# Designing a minibinder against D-aminoacyl-tRNA deacylase

Our target was D-aminoacyl-tRNA deacylase from the Bacteroidota/Chlorobiota group.

Target sequence: MRAVVQRVSGANVKIKGNINGEIGKGIVVFVAVSITDNSEIMKWFCNKLVNLRIFPDDKGKMNKSVLDIDGEILLISNFTLYGDVRKGFRPSFIKSAPQEISQPLYESMVLHLEENYPIHIASGEFGAMMDIELVNDGPVTIIIEKENESS

Starting minibinder: RKRLDSEEDREEAKQYLQYALMALRLAREASEELYKKADFSNKKRVKRLLKIIIFLLEAAIKYLKKFLEFFQ

Folding the sequences together gives this model.
């Protein structure tokens, strides 16, 4: 699983000009499901995201999580995070799970966040063309990757 | 009509089986979540988990049917 996390002062997702999800201060998370993912990897990501210390404390140090600041999460499914351009200019997406598998795991991730953490979760629509507006507050951008390679 | 006499066809068949296995594992995991938290009074939660499970089972059937095409 791969995620790109952006600290935001606000964000929304629009589908055909209509707001499908909106947050204030918090994080926007772009997430891609790999063919090796399972619920353990998904749960690890959820815990990592809500506890990631990227918000300033009263001394200006990044010591607070989105939970600590009562912030919000906008979770966007984005398989193109597995885009590989090492060979040629056309991206390859070989490591990305097919839609019929990645969609329910993404929906499970939304549900897990809603059930296990006291945080507002907004989401996009899986497979839709989405316009995502955000103000990166910093900037602060964190790339997170974990693969299920228990060998 | 596909056949198992080329390396490319064997790799494709193996990939369909891999996708089916992943979908079945995830469906089992989601079913266990529903069973362990047997609070069926939360109808919204039950409905969302059931939709996830059914979608994964349909995906598994789809990929097994694609795999079966190599034996027809």
């Amino acid at each position: 699983m791969r995620a790109v996390v952006q600290r935001v002062s606000g964000a929304n997702v629009k589908i055909k000009g209509n707001i499908n999800g909106e947050i204030g201060k918090g994080i926007v998370v772009f997430v891609a499901v790999s063919i090796t993912d399972n619920s353990e990897i998904m749960k690890w990501f959820c815990n990592k995201l809500v506890n990631l210390r990227i918000f300033p404390d009263d001394k200006g140090k990044m010591n607070k999580s989105v939970l600590d600041i009562d912030g919000e999460i906008l979770l966007i499914s984005n398989f193109t995070l597995y885009g590989d351009v090492r060979k040629g200019f056309r991206p390859s997406f070989i490591k990305s799970a097919p839609q019929e598998i990645s969609q329910p795991l993404y929906e499970s991730m939304v549900l897990h966040l809603e059930e296990n953490y006291p945080i507002h979760i907004a989401s996009g629509e899986f497979g839709a063309m989405m316009d995502i507006e955000l103000v990166n507050d910093g900037p602060v951008t964190i790339i997170i990757e974990k693969e299920n390679e228990s060998s | 009509r596909k056949r198992l006499d080329s390396e490319e066809d064997r790799e494709e068949a193996k990939q369909y089986l891999q996708y089916a296995l992943m979908a079945l594992r995830l469906a089992r995991e989601a079913s266990e979540e529903l069973y362990k938290k047997a609070d069926f009074s939360n109808k919204k939660r039950v409905k969302r988990l059931l939709k996830i499970i059914i979608f994964l089972l349909e995906a598994a059937i789809k990929y097994l049917k694609k795999f079966l095409e190599f034996f027809q």

Every structure and every effect on binding here was computed, a judgment from a model of the interface rather than a measurement.

## The first helix, facing the target's Asn38 and Pro98

We began with tyrosine in place of Leu26 in the binder's first helix, and predicted binding worsened. Leucine had rested against the target's loop residue Asn38. Tyrosine kept that contact, reached Leu105 and hydrogen-bonded to the backbone of Asp37 and Asn38. But the binder's Glu29 lost its packing and backbone hydrogen bond with the target's Ser39, so the larger ring may have unseated a neighbor. We kept leucine.

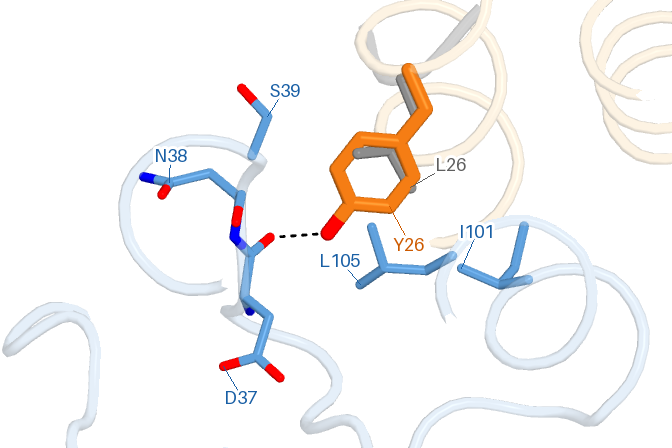
Tyrosine in place of Leu26 near target Asp37, Asn38 and Leu105, with the old side chain gray, the new one orange and target residues blue. Throughout, dashed lines are the polar contacts of just the one model drawn; only those that persist from model to model count as bonds in the text.

Next, phenylalanine in place of Leu26 came with threonine in place of Glu29. Against the working design, still the starting sequence, modelled binding was far inferior. The variant could not be placed reliably on the target. Crowding at Asn38 or a shorter reach toward Ser39 might have been responsible, but we could not separate the substitutions, and kept neither.

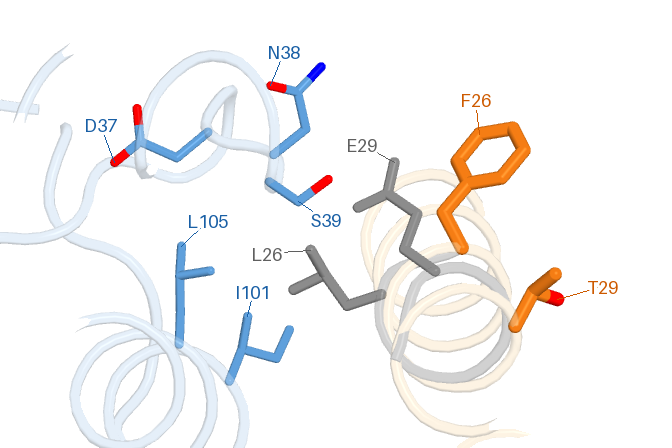
Phenylalanine in place of Leu26 and threonine in place of Glu29, overlaid on the earlier pose near target Asn38 and Ser39.

In silico, lysine in place of Tyr19 lowered affinity sharply. The tyrosine had lain against the target's Pro98 and Ile101, and with lysine no dependable binding arrangement emerged. A flexible, charged chain was presumably a poor stand-in for a ring on that nonpolar patch, and tyrosine stayed.

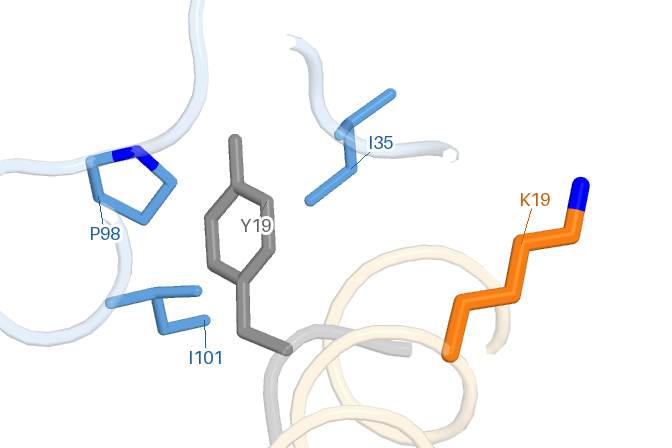
Lysine in place of Tyr19, overlaid on the earlier pose near target Pro98 and Ile101.

## The second helix and the loop before it

With phenylalanine in place of Leu56, in the binder's second helix, the computed verdict was improved binding. Leucine had touched Pro104 on the facing target helix. The ring extended that contact to Leu105, while the binder's Lys62 settled against the target's Glu100. Covering more hydrophobic surface probably helped, and Phe56 entered the working design.

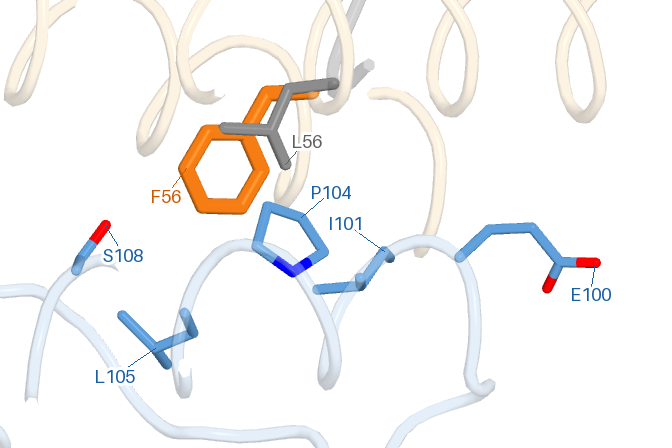
Phenylalanine in place of Leu56, beside target Pro104 and Leu105.

The variant with lysine in place of Tyr63 was predicted to bind far more weakly than the working design. Tyrosine had done double duty, leaning on the target's Pro98 and hydrogen-bonding to Glu100. Lysine might in principle have paired with that glutamate, but the model found no convincing placement for the binder. The ring seemed to matter more than an opposite charge, so we retained it.

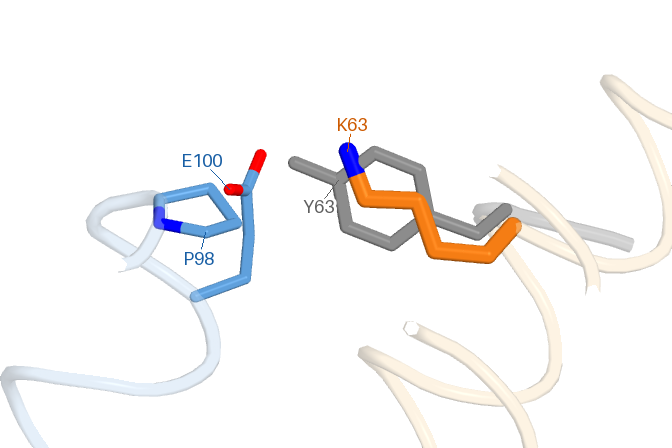
Lysine in place of Tyr63, with target Pro98 and Glu100.

Tyrosine in place of Arg45, early in the second helix, was expected to raise affinity. Arginine had formed a salt bridge with the target's Glu115. Tyrosine gave that up, but lay against both Glu115 and Leu111, and the binder's Asn42 gained a hydrogen bond to Glu115. Exposed salt bridges compete with water, so added nonpolar contact plausibly made a good trade. We carried Tyr45 forward.

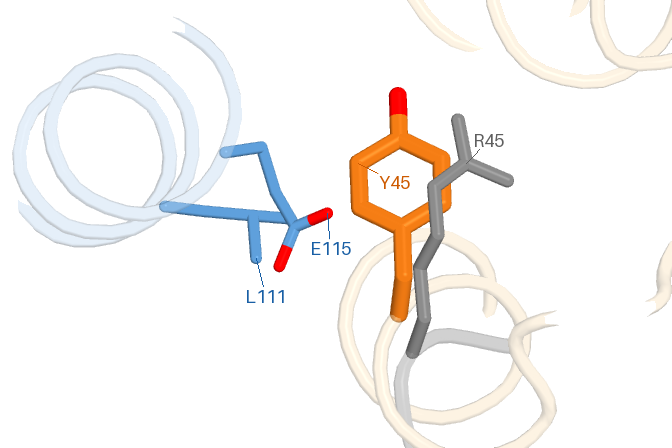
Tyrosine in place of Arg45, beside target Leu111 and Glu115.

With serine in place of Asn42, in the loop between the binder's helices, predicted binding held steady. The shorter serine lost the hydrogen bond to the target's Glu115 and found no lasting partner. That suggested the bond had contributed little, and we left asparagine in place.

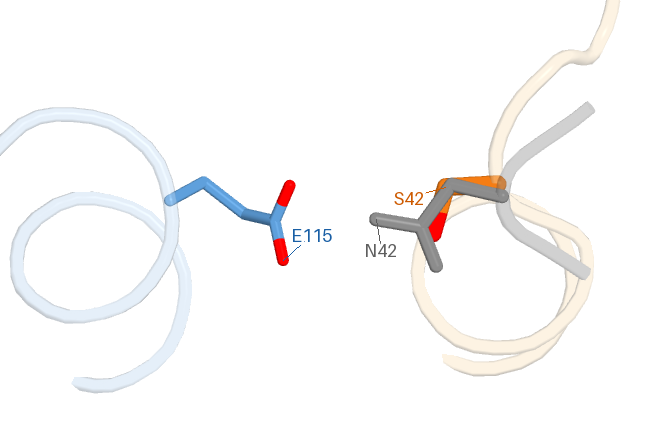
Serine in place of Asn42, with target Glu115.

We then compared methionine in place of Phe55 with the working design, and its computed binding was superior. Phenylalanine had touched the target's Glu100, Gln103 and Pro104, whereas methionine kept only Gln103 and Pro104. The contacts alone did not explain the gain, though a slimmer side chain may have fitted more comfortably against this helix. Met55 joined the working design.

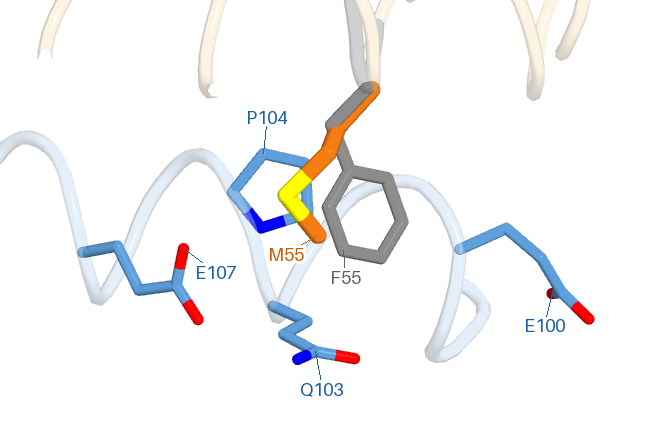
Methionine in place of Phe55, near target Glu100, Gln103 and Pro104.

In the model, leucine in place of Lys62, farther along the second helix, left affinity essentially unchanged. Lysine had both lain against the target's Glu100 and formed a salt bridge with it. Leucine preserved only the packing, so the charge pair appeared dispensable. The working design kept lysine.

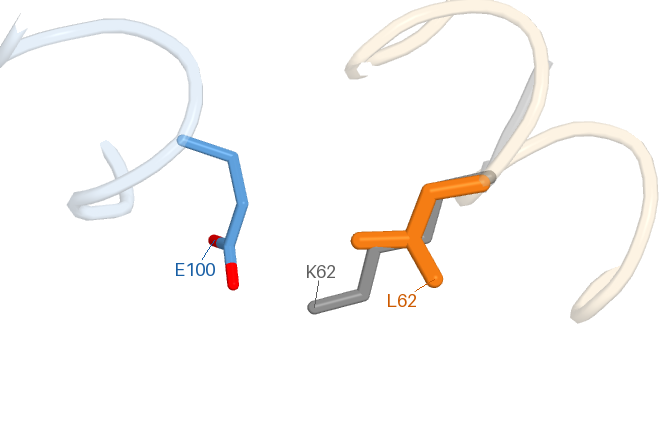
Leucine in place of Lys62, beside target Glu100.

## The first helix and the charged edges

Arginine in place of Met22, together with tyrosine in place of Leu26, made predicted binding much worse. Methionine had nestled among the target's Ile35, Asp37 and Ile101, while arginine touched Thr36 instead. Tyrosine again reached Leu105 and the Asp37 backbone, and again the binder's Glu29 lost its packing and backbone bond with Ser39. The binder's Ala23 also left Ile101. Tyrosine alone had cost less in an earlier background, hinting that a charge among the isoleucines added harm, though arginine was never tried by itself. We kept neither.

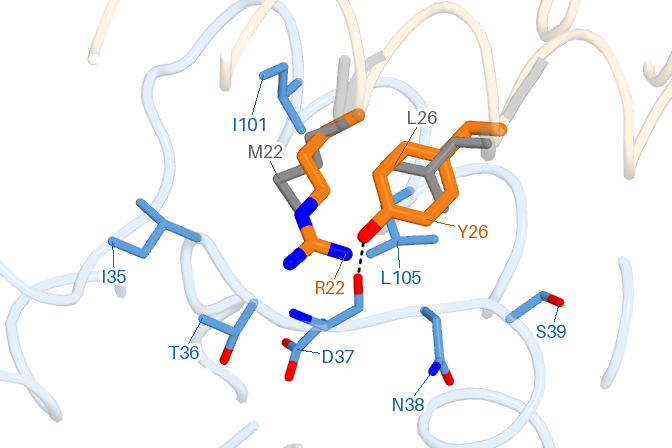
Arginine in place of Met22 and tyrosine in place of Leu26, near target Ile35, Thr36, Asp37, Asn38 and Ile101.

The variant with aspartate in place of Glu33 was indistinguishable from the working design in modelled binding. The shorter acid maintained the salt bridge to the target's Lys43, although the binder's Glu29 lost a hydrogen bond to Ser39. Either length of acid seemed to serve, and glutamate remained.

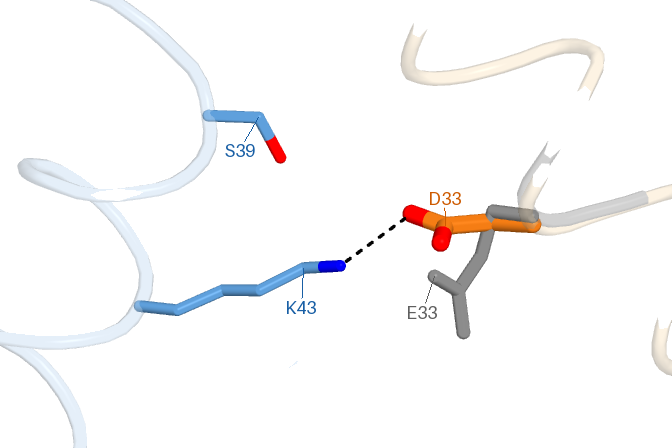
Aspartate in place of Glu33, with target Ser39 and Lys43.

Glutamate in place of the binder's Tyr35, combined with leucine in place of Lys62, raised computed affinity. Neither residue at position 35, in the first helix, made persistent contact with the target. Leu62 again lay against Glu100 without a salt bridge, and the binder's Lys36 now sat near the target's Lys43, normally an unfavorable pairing. Since Leu62 alone had been neutral, the gain pointed to Glu35 or the combination, but the contacts did not explain it. Both went into the working design.

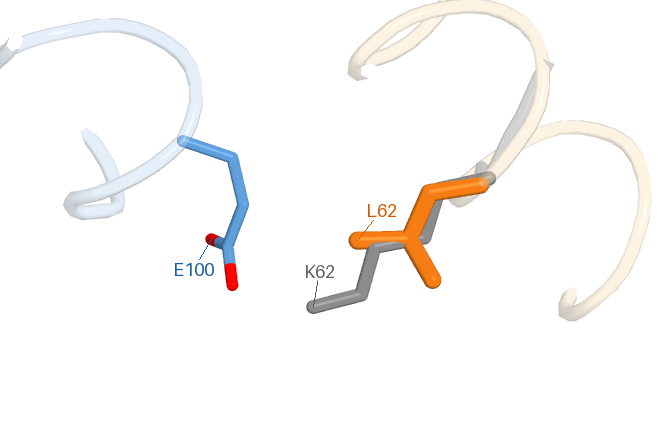
Leucine in place of Lys62, shown with target Glu100.

## The middle of the second helix

With leucine in place of Met55, the predicted verdict was no real change in binding. In the working design, methionine now spanned the target's Gln103, Pro104 and Glu107, while leucine touched only Pro104. Taken with the phenylalanine result, this suggested that a nonaromatic, hydrophobic side chain against the proline was enough. We stayed with methionine.

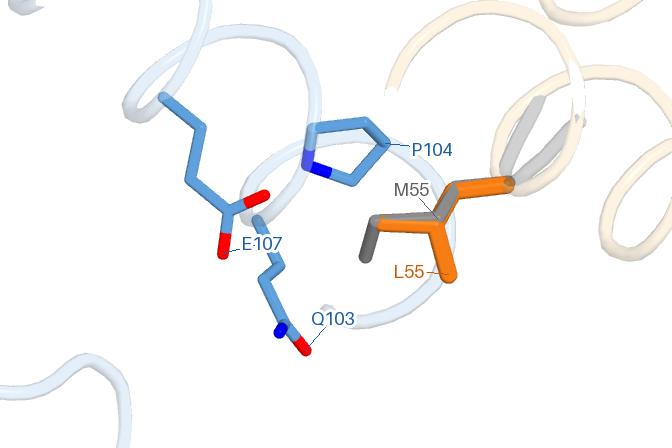
Leucine in place of Met55, near target Gln103, Pro104 and Glu107.

Phenylalanine in place of Ile52 gave modelled binding inferior to the working design's. Isoleucine had sat against the target's Pro104, Glu107 and Ser108. The ring kept those contacts and added Leu111, but the binder's Leu49 lost its own contact with Leu111. The extra bulk appeared to displace a neighbor, so isoleucine stayed.

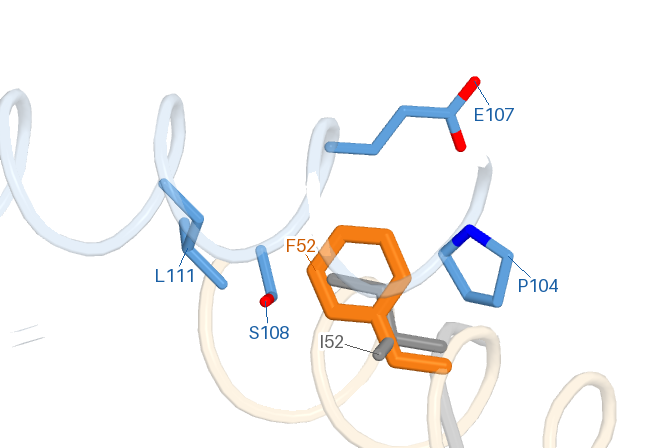
Phenylalanine in place of Ile52, among target Pro104, Glu107, Ser108 and Leu111.

## Around the target's Pro98, Asn38 and Leu105

In silico, glutamate in place of Tyr19 lowered affinity. Both side chains touched the target's Pro98, so the difference probably lay in the quality of that contact. An aromatic face stacks well on proline, whereas a carboxylate prefers water. Charges of both signs had now fared worse here, and we kept tyrosine.

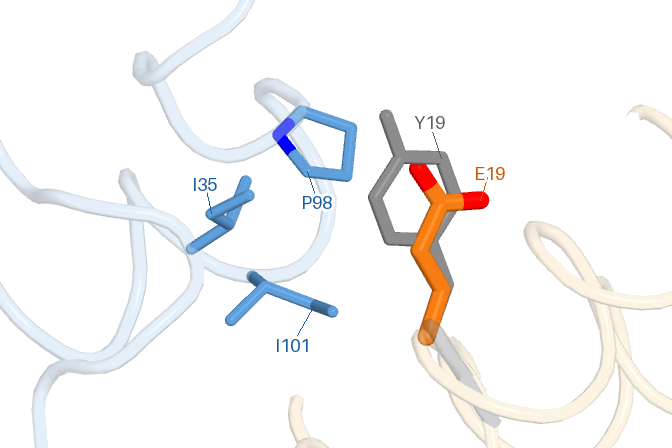
Glutamate in place of Tyr19, near target Pro98 and Ile101.

With aspartate in place of Tyr19 and glutamine in place of Tyr63, computed binding worsened. Aspartate still touched the target's Pro98. Glutamine only grazed Pro98 and Glu100, where tyrosine had made close contact and a hydrogen bond to Glu100. We could not divide the loss between them, but it fitted a preference for rings around this proline. Both tyrosines remained.

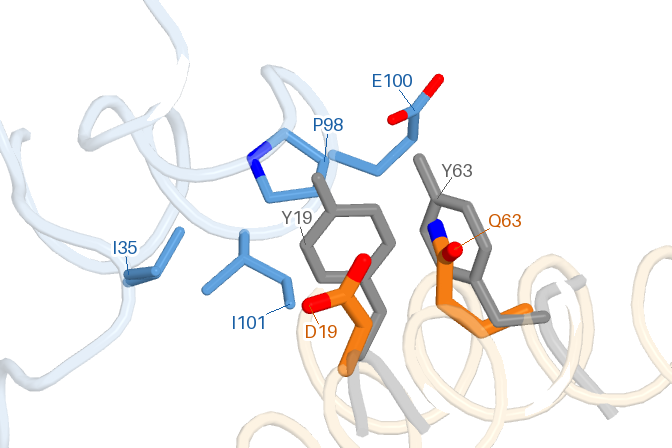
Aspartate in place of Tyr19 and glutamine in place of Tyr63, around target Pro98 and Glu100.

The variant with valine in place of Leu26 was predicted to bind less well than the working design. Valine still touched the target's Asn38, the binder's Tyr19 regained Ile101, and its Lys36 moved away from the target's Lys43. None of that explained a loss. With both a larger and a smaller residue doing worse, leucine may simply have been the best fit, and we kept it.

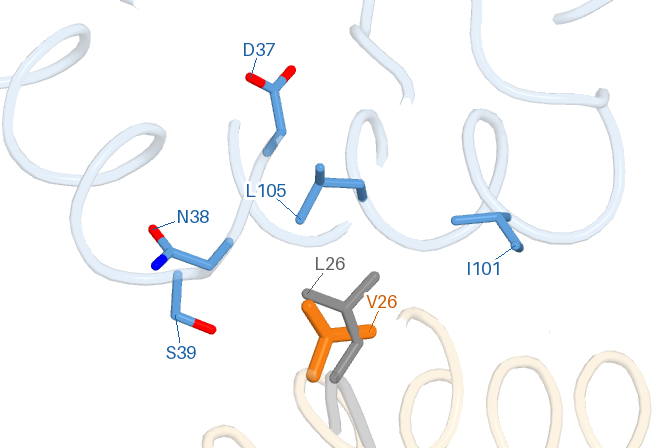
Valine in place of Leu26, near target Asp37, Asn38 and Leu105.

Isoleucine in place of Phe56 was expected to lower affinity. It kept the target's Pro104 but no longer reached Leu105, and the binder's Ile52 lost Ser108, although Tyr19 picked up Ile101. Like the original leucine, isoleucine seemed too short to span the hydrophobic patch. Phenylalanine stayed.

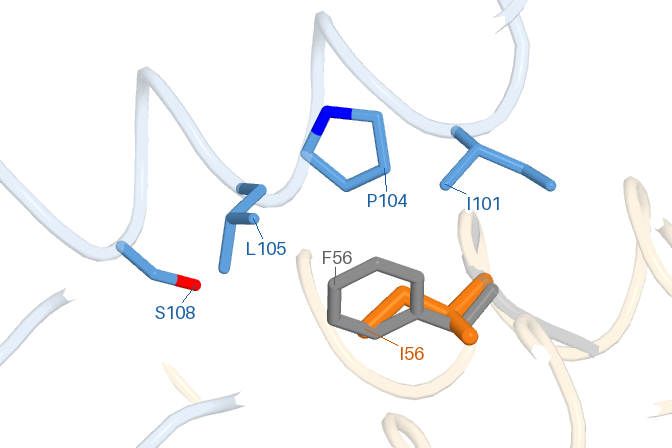
Isoleucine in place of Phe56, beside target Pro104, Leu105 and Ser108.

## The whole interface

The best design overall carried glutamate in place of Tyr35, tyrosine in place of Arg45, methionine in place of Phe55, phenylalanine in place of Leu56 and leucine in place of Lys62. It was predicted to bind far better than the starting design, with a confidently modelled interface.

Final sequence: RKRLDSEEDREEAKQYLQYALMALRLAREASEELEKKADFSNKKYVKRLLKIIIMFLEAAILYLKKFLEFFQ

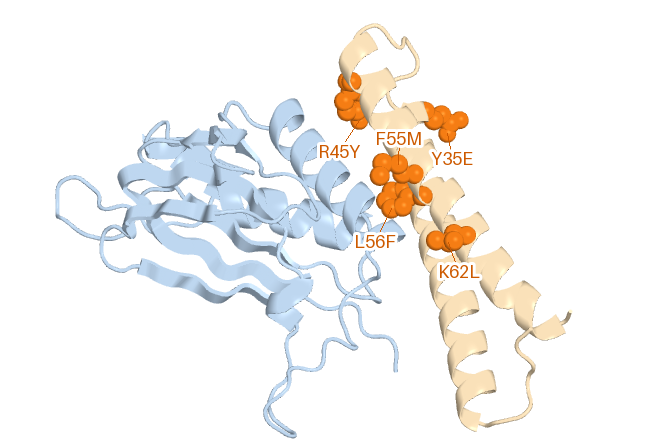
The final complex, with the target pale blue, the binder pale orange and side chains that differ from the start as orange spheres.

So what did this target want? The predictions favored hydrophobic coverage of its helix from Glu100 to Glu115. That meant an aromatic ring at binder position 56 spanning the target's Pro104 and Leu105, methionine or leucine at 55, a compact isoleucine at 52, and tyrosine at 45 over Leu111. They also favored the binder's Tyr19 and Tyr63 around the target's Pro98, with Tyr63 hydrogen-bonding to Glu100.

Along the binder's first helix, they favored leucine at 26 against the target's Asn38 and either acid at 33 opposite Lys43. Keeping the binder's Met22 among the target's isoleucines and Glu29 beside Ser39 also looked prudent, though each was changed only in a pair. Glu35 accompanied a predicted gain without touching the target.

The polar links from binder positions 42, 45 and 62 appeared expendable. What the predictions discouraged was trading Tyr19 or Tyr63 for charged side chains, shrinking positions 26 or 56, and putting rings at 26 or 52, where new contacts came at a neighbor's expense.